A leucine sits one place from the end of the target chain, on a helix that also presents a phenylalanine and a tryptophan. The target is a TfoX/Sxy family protein from Rhodobacterales, and the binder modelled against that leucine and its neighbours is a nanobody.

Target sequence: MDQHSIAVGKLKNIGPTVARRLNEIGIHSKSDLERVGVVTAYCEVKQRYPEASIPVCYYLYSLEGALKNQHWDEIGDDVKLSLKERANRFWNALS

Starting nanobody: EVQLVESGGGLVQAGGSLRLSCAASGFDVSDYTMGWYRQAPGKQRVVVASILIAGSTVYANSVKGRFTISRDNAKNTVYLQMNSLKPEDTAVYYCARIYPTEVGSEFSWGQGTQVTVSS

Nothing here comes from a binding measurement; every structure and every effect is a prediction. Residues are numbered sequentially along each chain, without an antibody numbering scheme. Each round compares a variant with the working design, the best one up to that point.

## Round 1: L52K

Problem: The binder's L52, in CDR2, rests against the target's C43, E44 and L94. Should we expect L52K to boost binding?

Solution: No, expect a steep decline. The variant has no reliable predicted pose, so there are no new contacts to inspect. A charged lysine is probably costly to bury on this partly nonpolar surface. L52 stays.

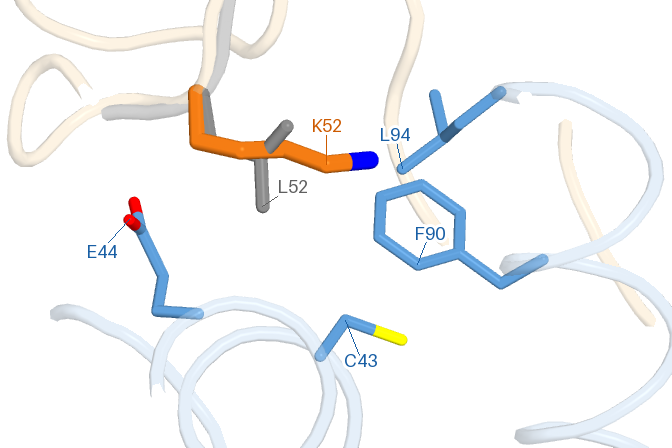
L52K laid onto the earlier design's pose, with the old side chain gray, the new one orange, and target residues C43, E44, F90 and L94 blue. Throughout, dashed lines are the polar contacts of just the one model drawn; the text goes by what most predictions agree on, which may be fewer bonds.

## Round 2: S50G

Problem: S50 in CDR2 touches the target's L94 and hydrogen bonds to its backbone. Could S50G give the binder a tighter hold?

Solution: No, a looser hold is predicted, and the variant cannot be placed on the target with confidence. Glycine lacks the hydroxyl that makes the hydrogen bond, which may account for the loss. S50 stays.

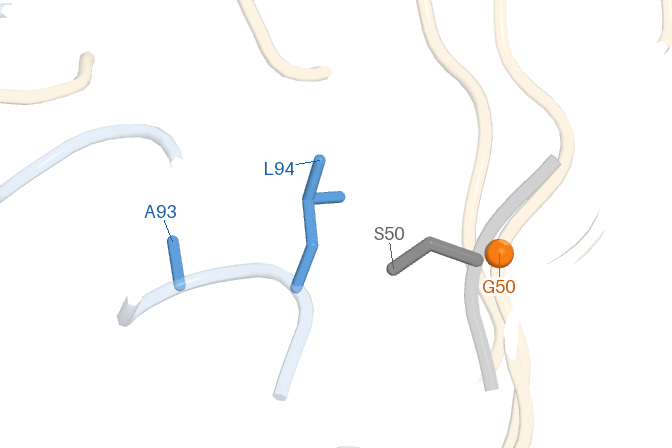
S50G beside the target's A93 and L94.

## Round 3: V58I and Y99I

Problem: V58 in CDR2 lies against the target's Q47, W91 and S95, while Y99 in CDR3 has no lasting contact. How would binding shift if the binder took on V58I and Y99I?

Solution: It is predicted to strengthen greatly. I58 keeps valine's partners and also reaches L94, I99 still has no stable partner, and the binder's E102 now meets the target's R86. Isoleucine's extra carbon plausibly fills space beside W91 and L94, but the paired substitutions cannot be credited separately. Both enter the working design.

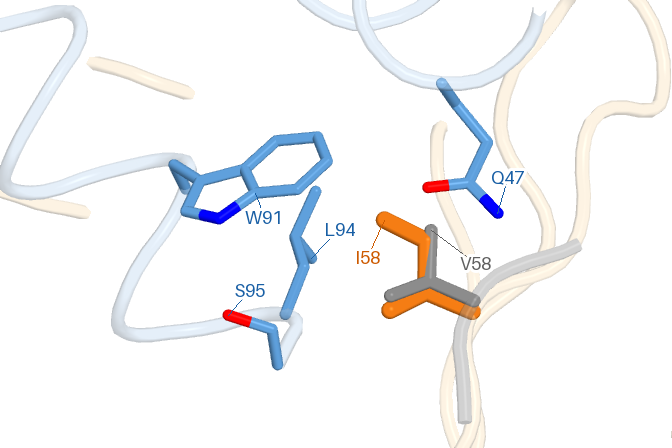
V58I among the target's Q47, W91, L94 and S95.

## Round 4: S50I and I98L

Problem: The binder's S50 bonds to the backbone of the target's L94, and I98 in CDR3 presses on F90 and L94. What is the binding outcome of S50I with I98L?

Solution: A large predicted reduction. I50 touches L94 without the hydrogen bond, and L98 only grazes F90, A93 and L94. Elsewhere CDR3 gains contact while CDR1 and CDR2 lose some. The missing hydroxyl, leucine's different branching, or both may be responsible. Neither substitution is kept.

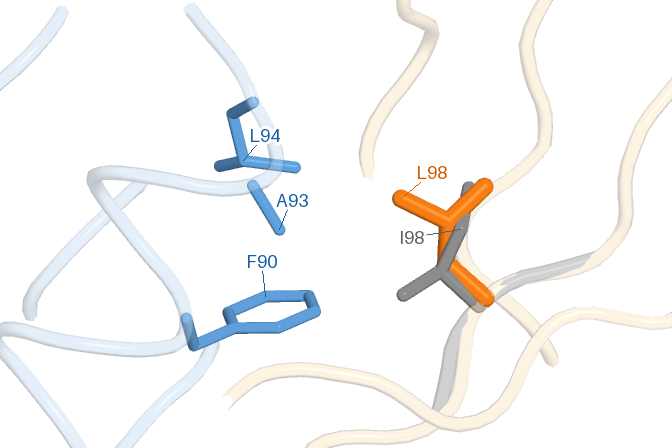
I98L near the target's F90, A93 and L94.

## Round 5: S105M

Problem: S105 in CDR3 just brushes the target's R89, F90 and A93. Does S105M raise binding?

Solution: It doesn't; predicted binding is about flat. Methionine settles against those residues, and the binder's framework V47 reaches A93. However, the binder's I98 loses the target's L94, and its P100 loses V39, so gains and losses may cancel. S105 stays.

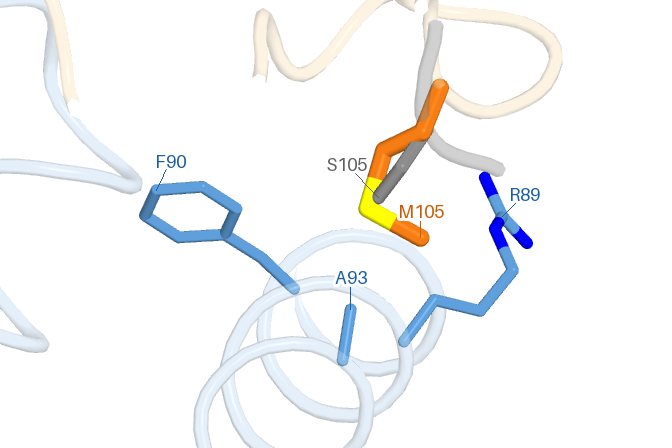
S105M alongside the target's R89, F90 and A93.

## Round 6: T57V

Problem: T57 in CDR2 hydrogen bonds through its backbone to the target's Q47. Should we expect T57V to boost binding?

Solution: No, expect essentially no change. Valine makes the same bond, and the binder's S56 adds a contact with the target's E44. The side chain probably matters little here because the main chain does the work. T57 stays.

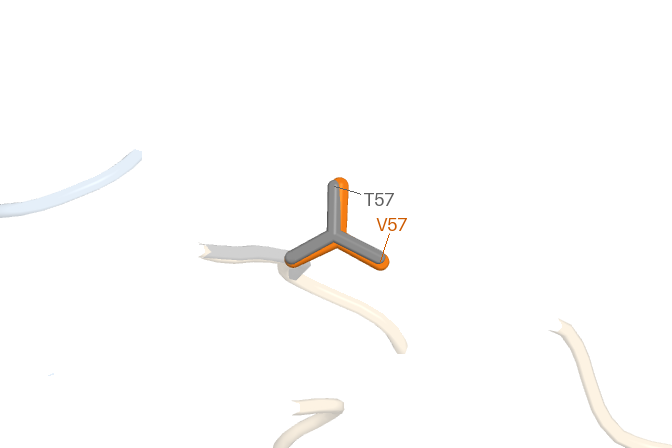
T57V, with no target residue close enough to be drawn.

## Round 7: T33V

Problem: T33 in CDR1 sits against the target's F90 and L94. Could T33V give the binder a tighter hold?

Solution: Yes, a tighter hold is predicted. V33 touches the same residues. Elsewhere, the binder's E102 gains a backbone hydrogen bond to the target's R89, while L52 in CDR2 lets go of C43 and L94. Valine has nearly threonine's shape, with a methyl in place of the hydroxyl, which likely suits these greasy neighbours better. T33V joins the working design.

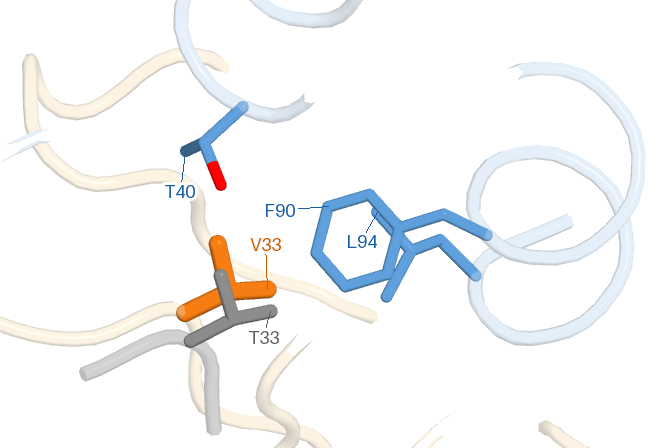
T33V with the target's T40, F90 and L94.

## Round 8: G104D

Problem: G104 in CDR3 makes only glancing contact with the target's R89. How would binding shift with G104D?

Solution: It is predicted to weaken. Despite their opposite charges, D104 and R89 still hardly meet, and the binder's S56 loses its hydrogen bonds to the target's E44. The loop may need glycine's flexibility, though the local contacts do not explain the result. G104 stays.

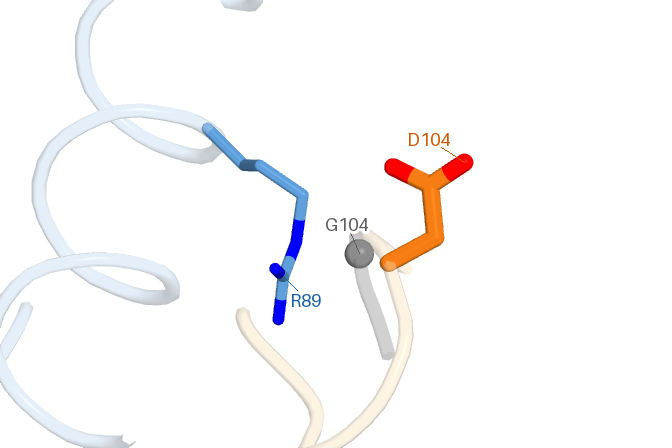
G104D near the target's R89.

## Round 9: I58S

Problem: I58 in CDR2 nestles among the target's Q47, W91, L94 and S95. What is the binding outcome of I58S?

Solution: A large computed reduction. Serine loses W91 and only skims the others, while contacts shift along CDR2. This single substitution suggests that the position needs nonpolar bulk, consistent with round 3. I58 stays.

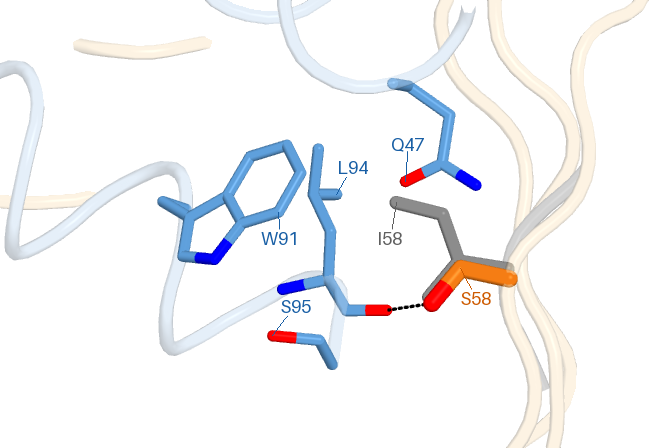
I58S facing the target's Q47, W91, L94 and S95.

## Round 10: P100V and E102L

Problem: In CDR3, P100 leans on the target's V39 and F90. E102 lies against R86, forms a salt bridge with it, and bonds through its backbone to R89. Does P100V with E102L raise binding?

Solution: It doesn't; it sharply lowers predicted binding. V100 keeps proline's partners, but L102 loses the polar links and merely brushes the target's S82 and R86. The binder's I98 also slips off L94. Losing the charge pair or proline's rigidity could each hurt, and this round cannot separate them. Neither is kept.

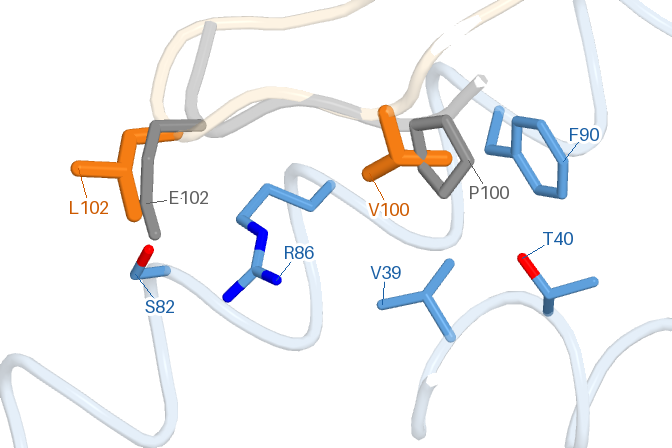
P100V and E102L with the target's V39, T40, S82, R86 and F90.

## Round 11: S56D

Problem: S56 in CDR2 hydrogen bonds to the target's E44 through both side chain and backbone, and touches Q47. Should we expect S56D to boost binding?

Solution: Yes, a boost is predicted. Aspartate gives up those contacts and sits near the like charge of E44, but forms a salt bridge with the target's R48. That attraction apparently outweighs the costs. Nearby in CDR2, L52 gains Q47, while I53 and A54 lose their packing against T40 and E44, respectively. S56D joins the working design.

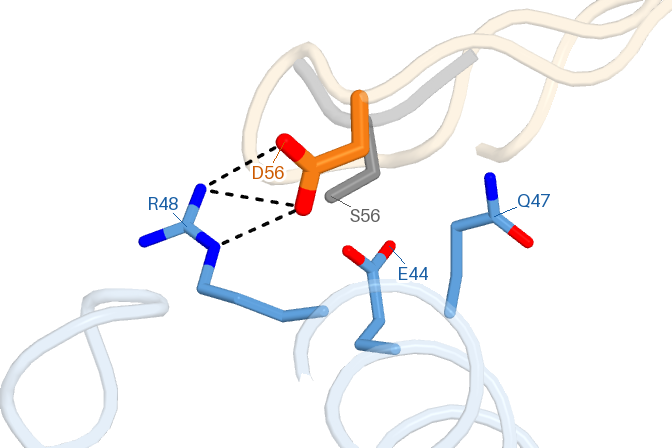
S56D beside the target's E44, Q47 and R48.

## Round 12: D56N

Problem: The binder's D56 now pairs with the target's R48 while lying close to E44. Could D56N give a tighter hold?

Solution: No, the modelled hold is much looser. Asparagine touches Q47, with neither aspartate's salt bridge nor serine's bonds to E44. Since it is nearly aspartate's shape, the comparison points to negative charge as the useful feature. D56 stays.

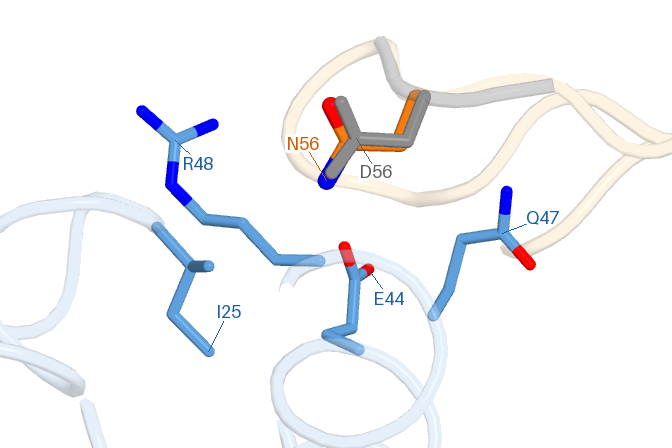
D56N with the target's I25, E44, Q47 and R48.

## Round 13: D28T

Problem: D28 in CDR1 has no persistent contact with the target. How would binding shift with D28T?

Solution: It is not expected to shift appreciably. Threonine also finds no stable partner, so removing this charge probably goes unfelt at the interface. D28 stays.

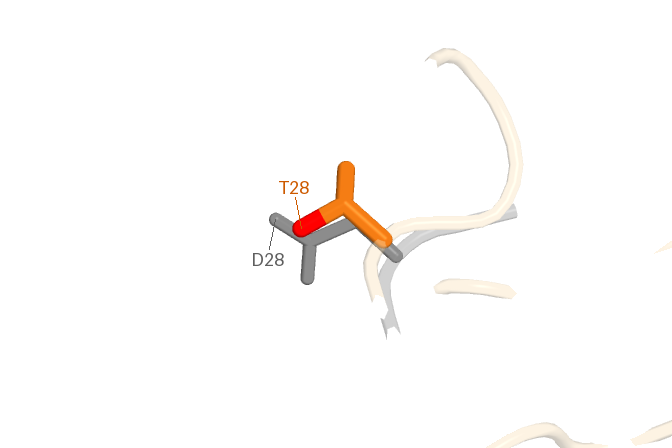
D28T, with no target residue near enough to show.

## Round 14: E106L

Problem: E106 in CDR3 does not consistently reach the target. What is the binding outcome of E106L?

Solution: No meaningful shift is predicted. Leucine does not engage the target either, and a nonpolar side chain presumably adds little without a surface to cover. E106 stays.

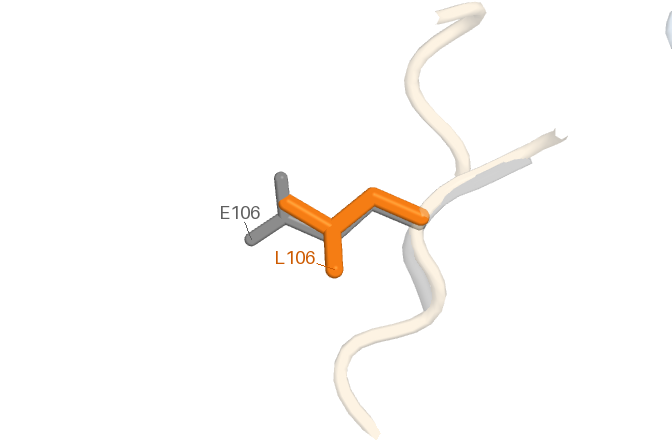
E106L, with no target residue within drawing range.

## Round 15: L52I and S105G

Problem: L52 in CDR2 now rests on the target's E44 and Q47, and S105 in CDR3 lightly touches R89, F90 and A93. Does L52I with S105G raise binding?

Solution: It doesn't; computed binding falls a long way. I52 keeps leucine's partners, G105 loses touch with the target, and the binder's I53 and D56 gain packing. These contacts do not explain so large a drop. Branching nearer the backbone at 52 or a floppier CDR3 might contribute, but neither is tested alone. Both are dropped.

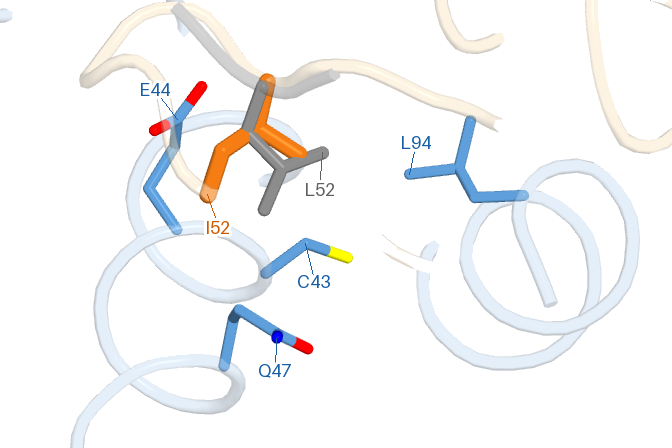
L52I near the target's C43, E44, Q47 and L94.

## Round 16: V33F and P100L

Problem: V33 in CDR1 contacts the target's F90 and L94, and P100 in CDR3 contacts V39 and F90. Should we expect V33F with P100L to boost binding?

Solution: No, expect a severe decline. No dependable bound arrangement emerges. Both replacements are larger and may crowd the space around F90, although their separate effects are unknown. Neither is kept.

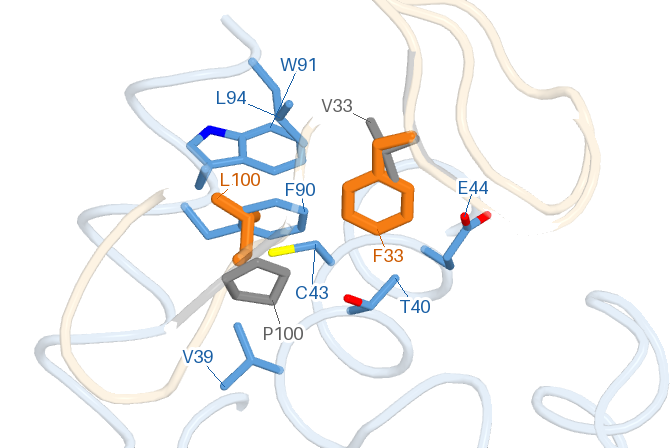
V33F and P100L laid onto the earlier design's pose, with the target's V39, T40, C43, E44, F90, W91 and L94.

## Round 17: L52Q

Problem: The binder's L52 lies along the target's E44 and Q47. Could L52Q give a tighter hold?

Solution: No, a far looser hold is predicted, and the variant's placement is uncertain. Although E44 and Q47 have polar tips, leucine probably covers their carbon stems, a job for which glutamine, like lysine, seems poorly suited. L52 stays.

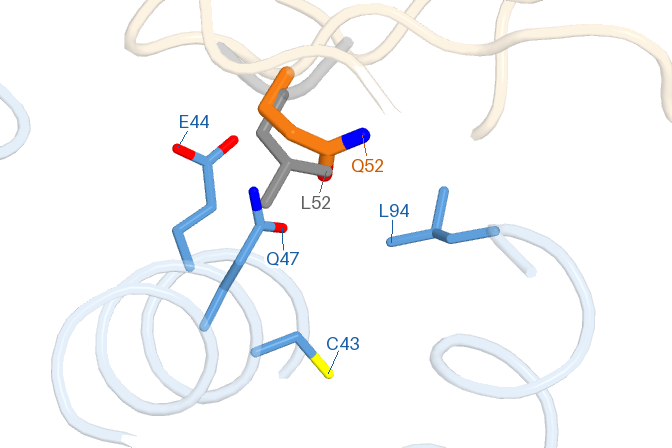
L52Q beside the target's C43, E44, Q47 and L94.

## What the predictions favor

The best design of the series carries T33V, S56D, V58I and Y99I, and is predicted to bind far better than the start, with a confidently modelled interface.

Final nanobody: EVQLVESGGGLVQAGGSLRLSCAASGFDVSDYVMGWYRQAPGKQRVVVASILIAGDTIYANSVKGRFTISRDNAKNTVYLQMNSLKPEDTAVYYCARIIPTEVGSEFSWGQGTQVTVSS

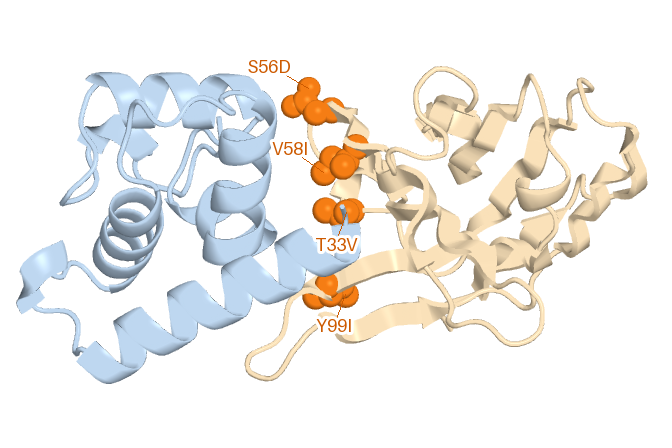
The final complex, with the target pale blue, the binder pale orange, and side chains that differ from the start as orange spheres.

The predictions favor closely fitted nonpolar side chains around the target's F90, W91 and L94, supplied by the binder's V33, I58, I98 and P100, with V47 alongside. Hydrogen bonds secure the end of that helix: the binder's Y37 reaches the backbone of A93, and S50 that of L94. A small side chain with a hydroxyl appears to suit position 50.

Along the target's E44, Q47 and R48, the favored CDR2 has leucine at 52, a negative charge at 56 to pair with R48, and backbone hydrogen bonds from positions 53, 54 and 57. In CDR3, E102 is worth retaining, though it is only changed together with P100, and its contact in the final model is a backbone bond to the target's R89.

The substitutions tried at binder positions 28, 57 and 106, and methionine at 105, offer no clear predicted gain. The changes to avoid, by these predictions, are a polar or charged residue at 52, loss of the hydroxyl at 50, asparagine at 56, a small polar residue at 58, aspartate at 104, and added bulk at 33 and 100 together.